# Tuning a minibinder against a major intrinsic protein

The target is a major intrinsic protein from a viral metagenome.

Target sequence: MLPYIAEFLGSLLFFGTIAFSGNVVYVIASFAVVQGLIGKISGGHINPAVSLWAWGSGKIPTATLGMYVAAQVGAALTVVMLQSVA

Starting binder sequence: SLELILKILLKAKKRVKRFIKAEKIVVKAMKKEVKEIKAEAEDDDEEKEQAEKLIKLADALEEFLDALEDAVEEKIEELEEELEEAIEEEENS

Here is the predicted structure of the unmutated complex.
């Protein structure tokens, strides 16, 4: 659903910017853009540690944690594969 | 040998290009799903706005992947030229 798609796409953009921009200002800007687009959709976690913290704090159920982490890890692995171009 | 090294590199880059194409298909499929959710939202303005934001994000990702594919294609063309030159040198020796 929309929150899980948001976590995948947001993570993909953020991690991709980290991997390919070489510029911390662009990384910070990409984080802000992602939060502006998906923050109210999914919470803008884009990080398994953030989702784990939210789950442990009672903010999200276990099923949401699993889906968020899968989306975030999938995005990270996608970026790893794409880095072979650089 | 130079010929063998170039063949290995060329094969690796062609796999990357296929992977980029597959990822573009995935992003397009997700964008289509979000568009269907938007169309079914009727009077839910919040869901429509959320879907519009995800479509913008998917569009940005498609542009990024297009640029990456172009860069990989340029490298493939370069490697193909180097391989052809290596083969010709071997044939002339």
């Amino acid at each position: 659903m929309l929150p899980y798609i948001a976590e995948f796409l947001g993570s993909l953009l953020f991690f991709g910017t980290i991997a390919f921009s070489g510029n911390v200002v662009y990384v910070i800007a990409s984080f802000a853009v992602v939060q502006g687009l998906i923050g109210k959709i999914s919470g803008g976690h884009i990080n398994p540690a953030v989702s784990l913290w939210a789950w442990g704090s009672g903010k999200i159920p276990t099923a949401t944690l699993g889906m968020y982490v899968a989306a975030q890890v999938g995005a990270a692995l996608t970026v790893v594969m794409l880095q072979s171009v650089a | 040998s130079l010929e063998l090294i170039l063949k290995i590199l060329l094969k690796a880059k062609k796999r990357v290009k296929r992977f980029i194409k597959a990822e573009k298909i995935v992003v397009k499929a997700m964008k289509k799903e979000v568009k269907e959710i938007k169309a079914e939202a009727e009077d839910d303005d919040e869901e429509k706005e959320q879907a519009e934001k995800l479509i913008k994000l998917a569009d940005a990702l498609e542009e990024f992947l297009d640029a990456l594919e172009d860069a990989v294609e340029e490298k493939i063309e370069e490697l193909e030229e180097e391989l052809e030159e290596a083969i010709e040198e071997e044939e002339n020796s």

All structures and binding effects described here are computed predictions, and none has been measured.

## 1. K53Q+L54P

On the binder's second helix, Lys53 rests against target Leu37, while Leu54 meets target Leu2, Ala6 and Ile41. Is K53Q+L54P good or bad for binding?

Bad, and by a large predicted margin. The variant has no reliable bound position. Proline is the likely culprit, since it lacks the backbone NH that a helix needs for hydrogen bonding, though the mutations are not tested separately. The starting design remains the parent sequence, on which the next variant is built.

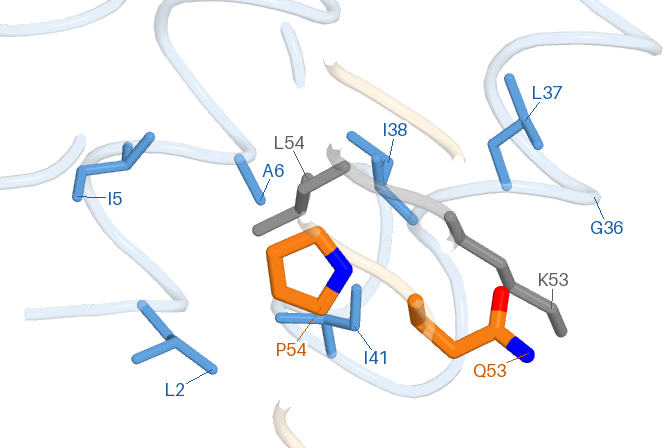
L54P and K53Q near target Leu2, Ala6, Leu37 and Ile41, with old side chains in gray, new ones in orange and target residues in blue. In every panel, a dashed line is a polar contact in that particular model; the text goes by what most predictions agree on, which may be fewer bonds.

## 2. K53N+L61V

Binder Lys53 touches target Leu37, and Leu61, two turns along, covers target Leu9, Leu12 and Leu13. Does K53N+L61V bind more strongly than the parent sequence?

Yes, stronger binding is predicted. Asn53 stays against target Leu37 and adds a hydrogen bond to its backbone, while Val61 settles on target Leu12. The new bond may explain the gain, but either mutation could contribute. Both join the parent sequence.

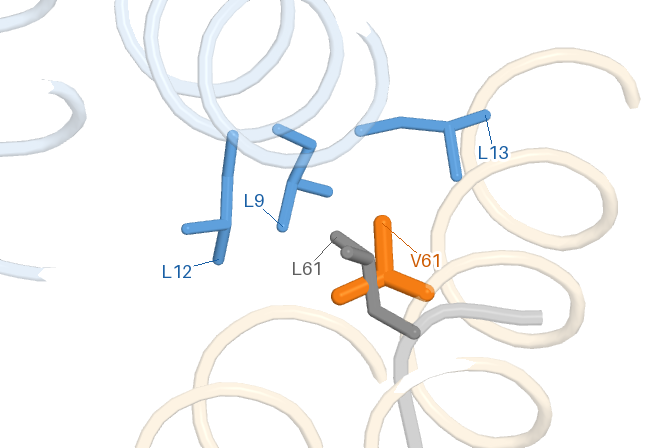
L61V beside target Leu9, Leu12 and Leu13.

## 3. V16A

Val16, on the binder's first helix, leans on target Val85. Does V16A damage the interface?

No, it is predicted to benefit binding. Ala16 still reaches target Val85, although binder Lys13 loses contact with that residue. Alanine favors helices more than valine does, and its lone methyl group may fit more comfortably here. V16A is carried forward.

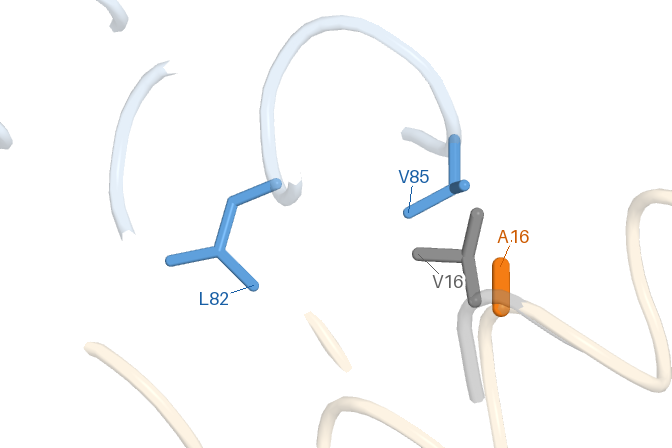
V16A beside target Leu82 and Val85.

## 4. E23I+V61I

Binder Glu23 lies against target Thr78, and Val61 now touches target Leu9 and Leu12. What is the effect of E23I+V61I on binding?

Neutral, the prediction says. Both isoleucines keep their predecessors' partners, while binder Lys56 and Leu57 lose contact with target Leu37 and Gly10, respectively. The mutations may each do little, or they may cancel. Neither is kept.

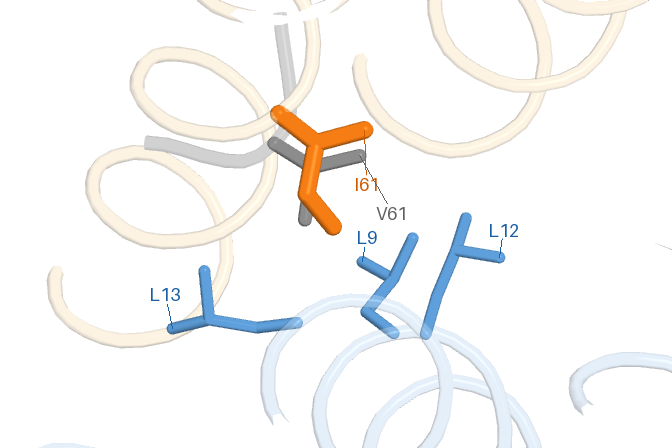
V61I beside target Leu9, Leu12 and Leu13.

## 5. E23V

Glu23, the first-helix residue facing target Thr78, now changes alone. True or false: E23V boosts affinity.

True, predicted affinity goes up. Val23 touches the same threonine, so no new contact accounts for the gain. A compact, uncharged side chain probably suits this largely nonpolar surface better than glutamate. Isoleucine may have been slightly too bulky, or its benefit masked by V61I. E23V enters the parent sequence.

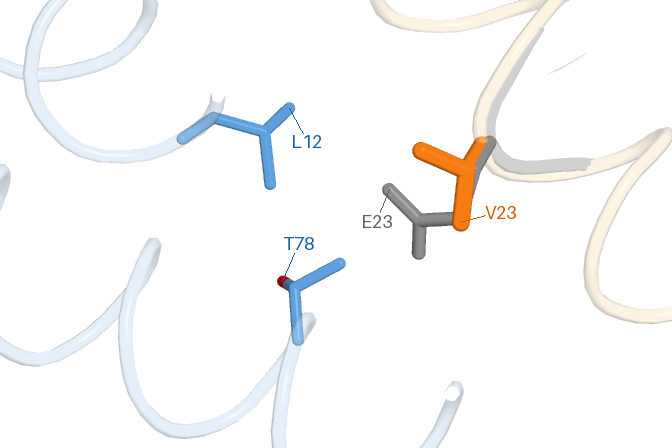
E23V near target Leu12 and Thr78.

## 6. V27L+Q50L+F64Y

Binder Val27 meets target Leu9, Gln50 meets target Ile41, and Phe64 lies over target Gly16 and Phe20. Is V27L+Q50L+F64Y good or bad for binding?

Bad: modelled binding is far weaker. Leu50 holds on to target Ile41, but Leu27 only grazes target Leu9, and Tyr64 gives up the old ring's partners for a faint contact with target Thr17. Binder Met30 also loses target Ile5 and Leu9. Added bulk may keep the helices from seating closely, though no single mutation can be blamed. All are dropped.

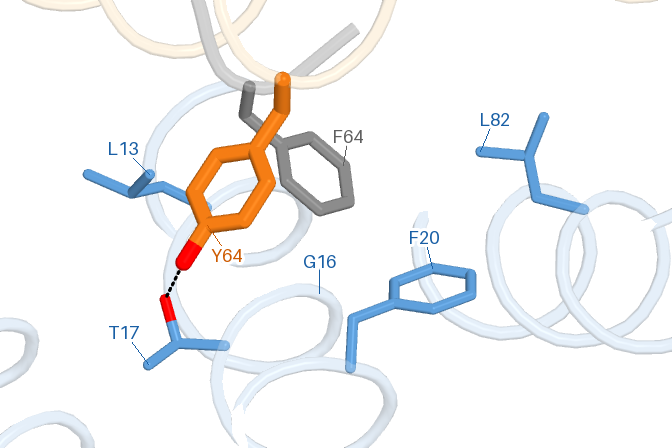
F64Y among target Leu13, Gly16, Thr17, Phe20 and Leu82.

## 7. A12N

Ala12, on the binder's first helix, has no consistent contact with the target. Does A12N bring about stronger binding?

No, computed binding roughly matches the parent sequence. Asn12 just brushes target Val85, apparently too far out on the rim to matter. Alanine stays.

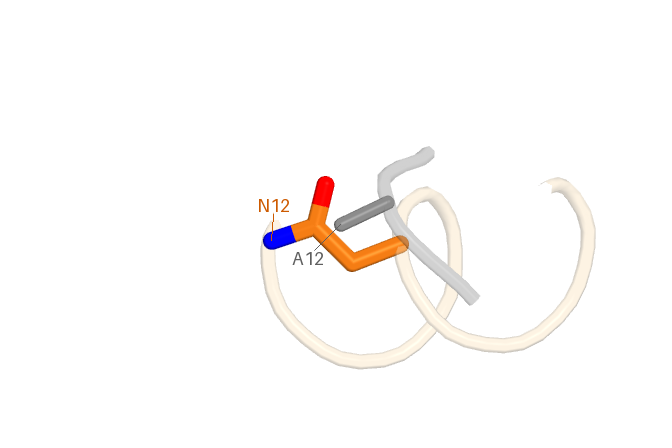
A12N on the binder, with no target residue close enough to draw.

## 8. F64Y+L68I

Binder Phe64 covers target Gly16 and Phe20, and Leu68, a turn away, touches target Phe20 and Leu82. Does F64Y+L68I harm the interface?

Yes, binding is expected to suffer. Tyr64 keeps both partners and even hydrogen bonds to the backbone of target Gly16, while Ile68 retains only target Phe20. Other contacts rearrange, with gains as well as losses. Burying a hydroxyl may cost more than its bond repays, or isoleucine's branching may fit poorly. The pair is discarded.

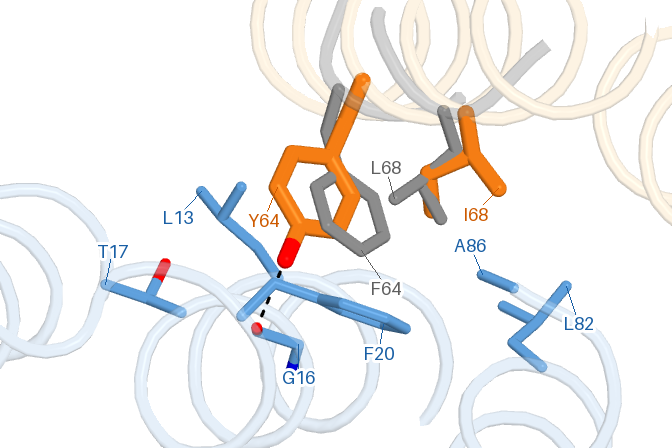
F64Y and L68I near target Gly16, Phe20 and Leu82.

## 9. I37E

Late in the binder's first helix, Ile37 rests on target Leu2. What does I37E do to binding?

Little: the predicted effect is neutral. Glu37 still touches target Leu2, plausibly through its methylene groups while the charge stays exposed. Binder Lys13 gains a hydrogen bond to the target backbone as binder Asn53 loses one. The parent sequence is unchanged.

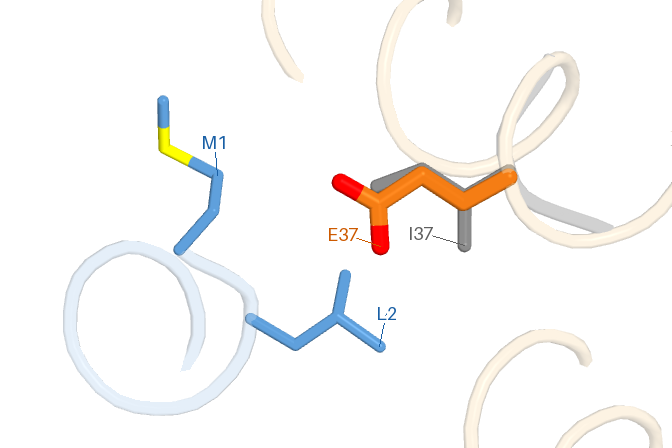
I37E beside target Met1 and Leu2.

## 10. L57W

Leu57, on the binder's second helix, nestles among target Leu9, Gly10, Leu13 and Leu37. True or false: L57W raises affinity.

False; predicted affinity falls sharply, and no convincing complex forms. The hollow around target Gly10 seems to have room for leucine but not for tryptophan's rigid double ring, however hydrophobic it is. Leucine stays.

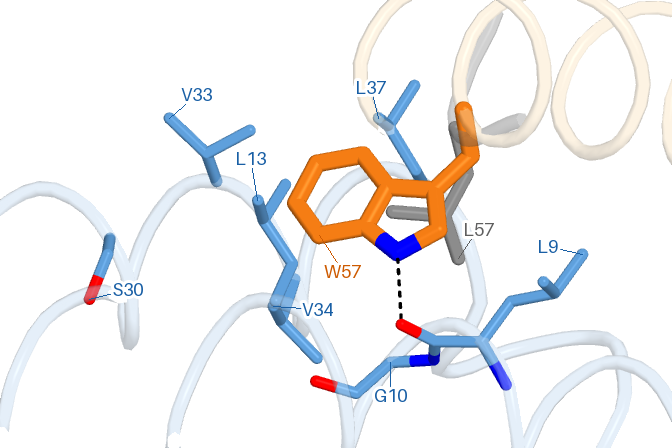
L57W among target Leu9, Gly10, Leu13, Val34 and Leu37.

## 11. L4A+F19R+M30L

Along the binder's first helix, Leu4 has no lasting target contact, Phe19 sits on target Met81 and Leu82, and Met30 spans target Ile5, Phe8 and Leu9. Is L4A+F19R+M30L good or bad for binding?

Good, according to the prediction. Arg19 lies along target Met81 and Val85 and hydrogen bonds to target Ser84. Leu30 keeps target Ile5 and Phe8, and Ala4 remains off the interface. Arginine may suit this spot because its stem can pack while its tip finds a polar partner, but the gain belongs to the trio. All three join the parent sequence.

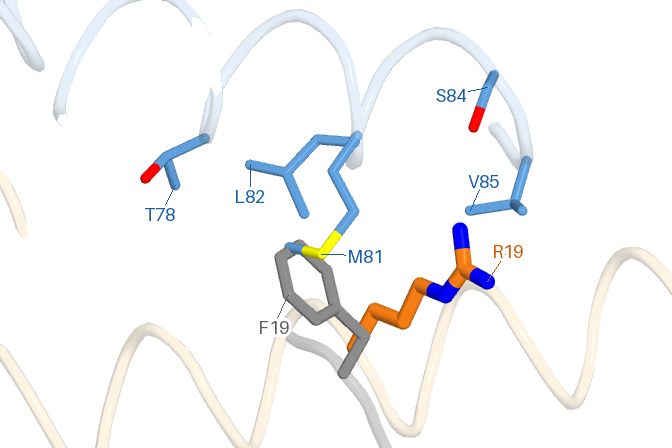
F19R near target Met81, Leu82, Ser84 and Val85.

## 12. V61D

Binder Val61 sits against target Leu9 and Leu12. Does V61D bind more strongly than the parent sequence?

No, modelled binding is about equal. Asp61 keeps both leucines, adds target Leu13 and makes a hydrogen bond to its backbone. These contacts may offset the usual cost of putting an acid among nonpolar residues. Valine is retained.

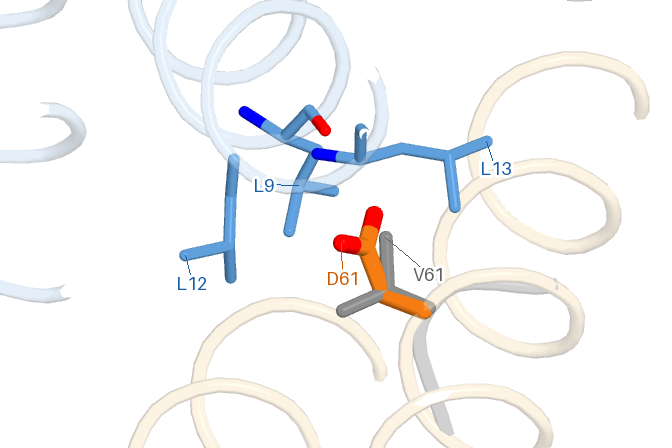
V61D beside target Leu9, Leu12 and Leu13.

## 13. E33M+A51D+L68A

Binder Glu33 skims target Met1 and Ile5, Ala51 skims target Leu2, and Leu68 presses on target Phe20. Does E33M+A51D+L68A damage the interface?

Yes, predicted binding suffers badly, and the binder shifts on the target. Met33 finds target Phe8, Asp51 has no steady partner, and Ala68 meets target Leu82. Binder Ala16 loses target Val85, while Arg19 loses target Met81 and its bond to target Ser84. Shortening Leu68 may remove a support, though the other mutations could also drive the shift. None is kept.

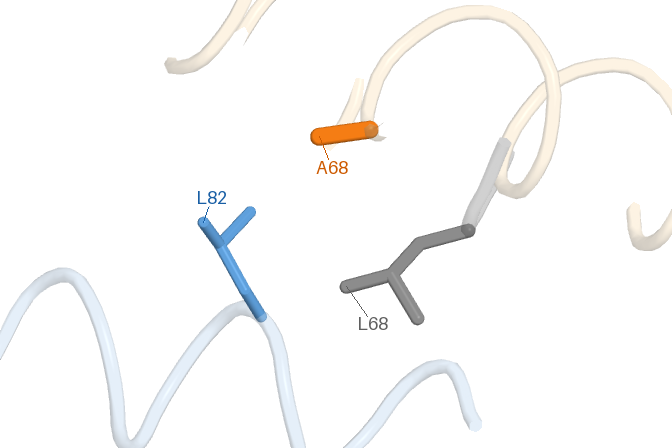
L68A near target Leu82, with the old binder laid onto the new pose.

## 14. A58S

Ala58, on the binder's second helix, only just reaches target Leu9. How does A58S affect binding?

Negligibly, by prediction. Ser58 makes the same glancing contact, although binder Leu30 loses target Ile5. Serine is probably small enough to stand in for alanine here, but it is not adopted.

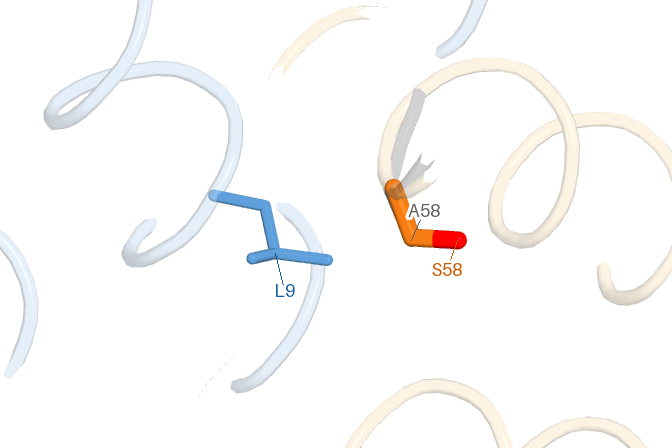
A58S beside target Leu9.

## 15. Q50Y

Early in the binder's second helix, Gln50 touches target Ile41. True or false: Q50Y boosts affinity.

False; computed affinity stays level. Tyr50 lies against target Lys40 and Ile41 and hydrogen bonds to the lysine's backbone, while binder Val34 loses target Leu2. The gains and the loss may balance. Glutamine remains.

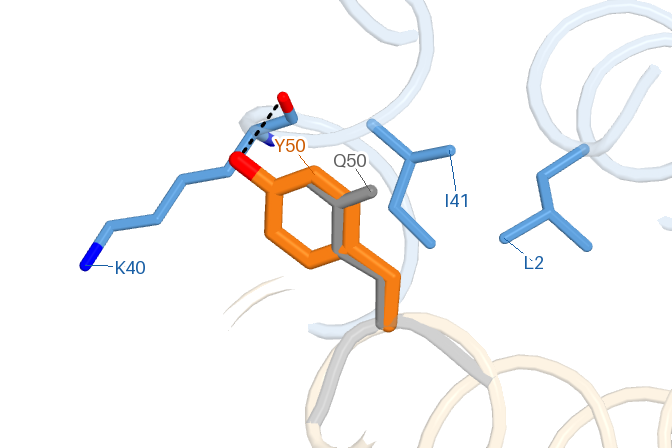
Q50Y near target Leu2, Lys40 and Ile41.

## 16. I37Y

Binder Ile37 has target Leu2 as its partner. Is I37Y good or bad for binding?

Neither, in the prediction. Tyr37 keeps that partner, while binder Asn53 loses its hydrogen bond and binder Leu54 loses target Ile41. With isoleucine, glutamate and tyrosine faring alike, this looks like a permissive edge position. The mutation is set aside.

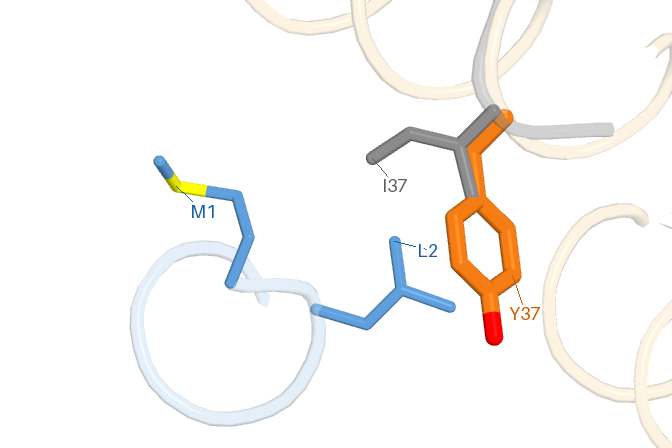
I37Y beside target Met1 and Leu2.

## 17. A12R

In the current parent sequence, Ala12 lightly brushes target Val85. Does A12R strengthen binding?

No, it is expected to stay much the same. Even the long Arg12 only grazes target Ser84 and Val85, suggesting, as asparagine did, that this position has little within reach. Alanine is kept.

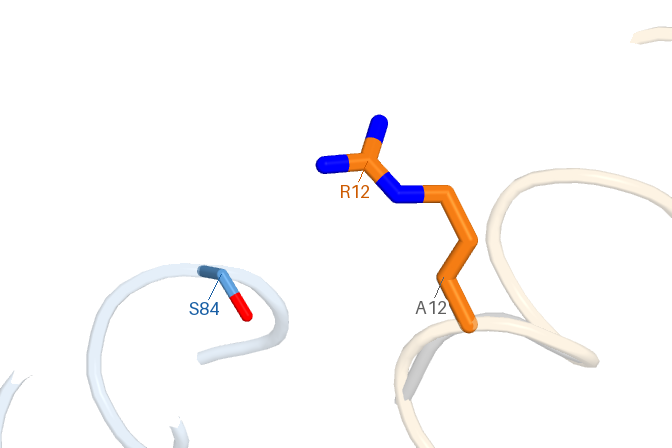
A12R near target Ser84.

## 18. N53W+L57N+F64N

Binder Asn53 touches and hydrogen bonds to target Leu37, Leu57 sits among target Leu9, Gly10 and Leu37, and Phe64 covers target Leu13, Gly16 and Phe20. Does N53W+L57N+F64N hurt the interface?

Yes, predicted binding is far worse, and the binder can no longer be placed with confidence. Two hydrophobic side chains become polar and a small one becomes bulky, which probably undoes the second helix's packing. Their separate effects are unknown, and the variant is dropped.

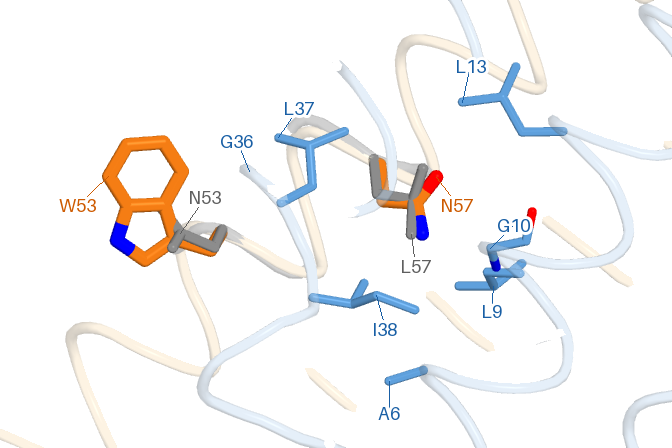
L57N and N53W near target Leu9, Gly10, Leu13 and Leu37.

## What this target wants from a binder

The best design is variant 11, which carries L4A+V16A+F19R+E23V+M30L+K53N+L61V. It is predicted to bind far better than the start, with a confidently modelled interface.

Final binder sequence: SLEAILKILLKAKKRAKRRIKAVKIVVKALKKEVKEIKAEAEDDDEEKEQAENLIKLADAVEEFLDALEDAVEEKIEELEEELEEAIEEEENS

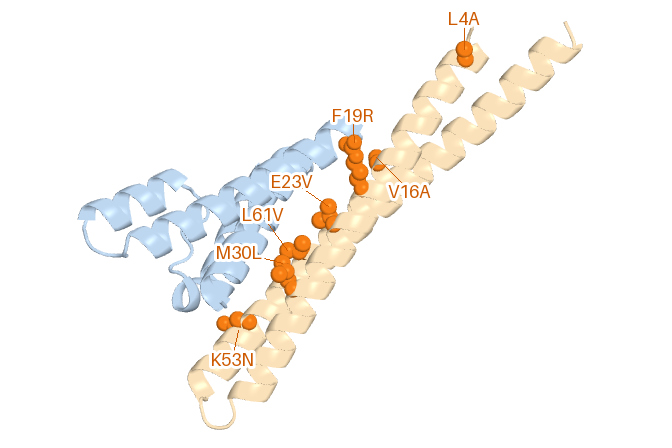
The final complex, with the target in pale blue, the binder in pale orange and side chains that differ from the start as orange spheres.

The predictions favor two helices presenting a closely fitted, mostly hydrophobic face. On the binder's second helix, Leu54 contacts target Leu2, Ile5, Ala6 and Ile41, Leu57 fits beside target Gly10, Phe64 covers target Gly16 and Phe20, and Leu68 adds to the packing on target Phe20. Every variant that changes one of these four fares worse, although only Leu57 is tested alone.

On the first helix, the predictions prefer small nonpolar side chains facing target Val85 and Thr78, namely Ala16 and Val23. Binder Val27, Leu30 and Val34 extend the hydrophobic stripe. Polar residues appear useful where they both pack and hydrogen bond, as binder Arg19 and Asn53 do, though each arrives with other mutations and an added bond does not guarantee a gain. Binder positions 12, 37, 50, 58 and 61 tolerate the single mutations tried without improving.

For predicted binding, the changes to avoid are proline within the second helix, an oversized ring at binder position 57, and combinations that make Leu57 or Phe64 more polar or that shorten or reshape Leu68.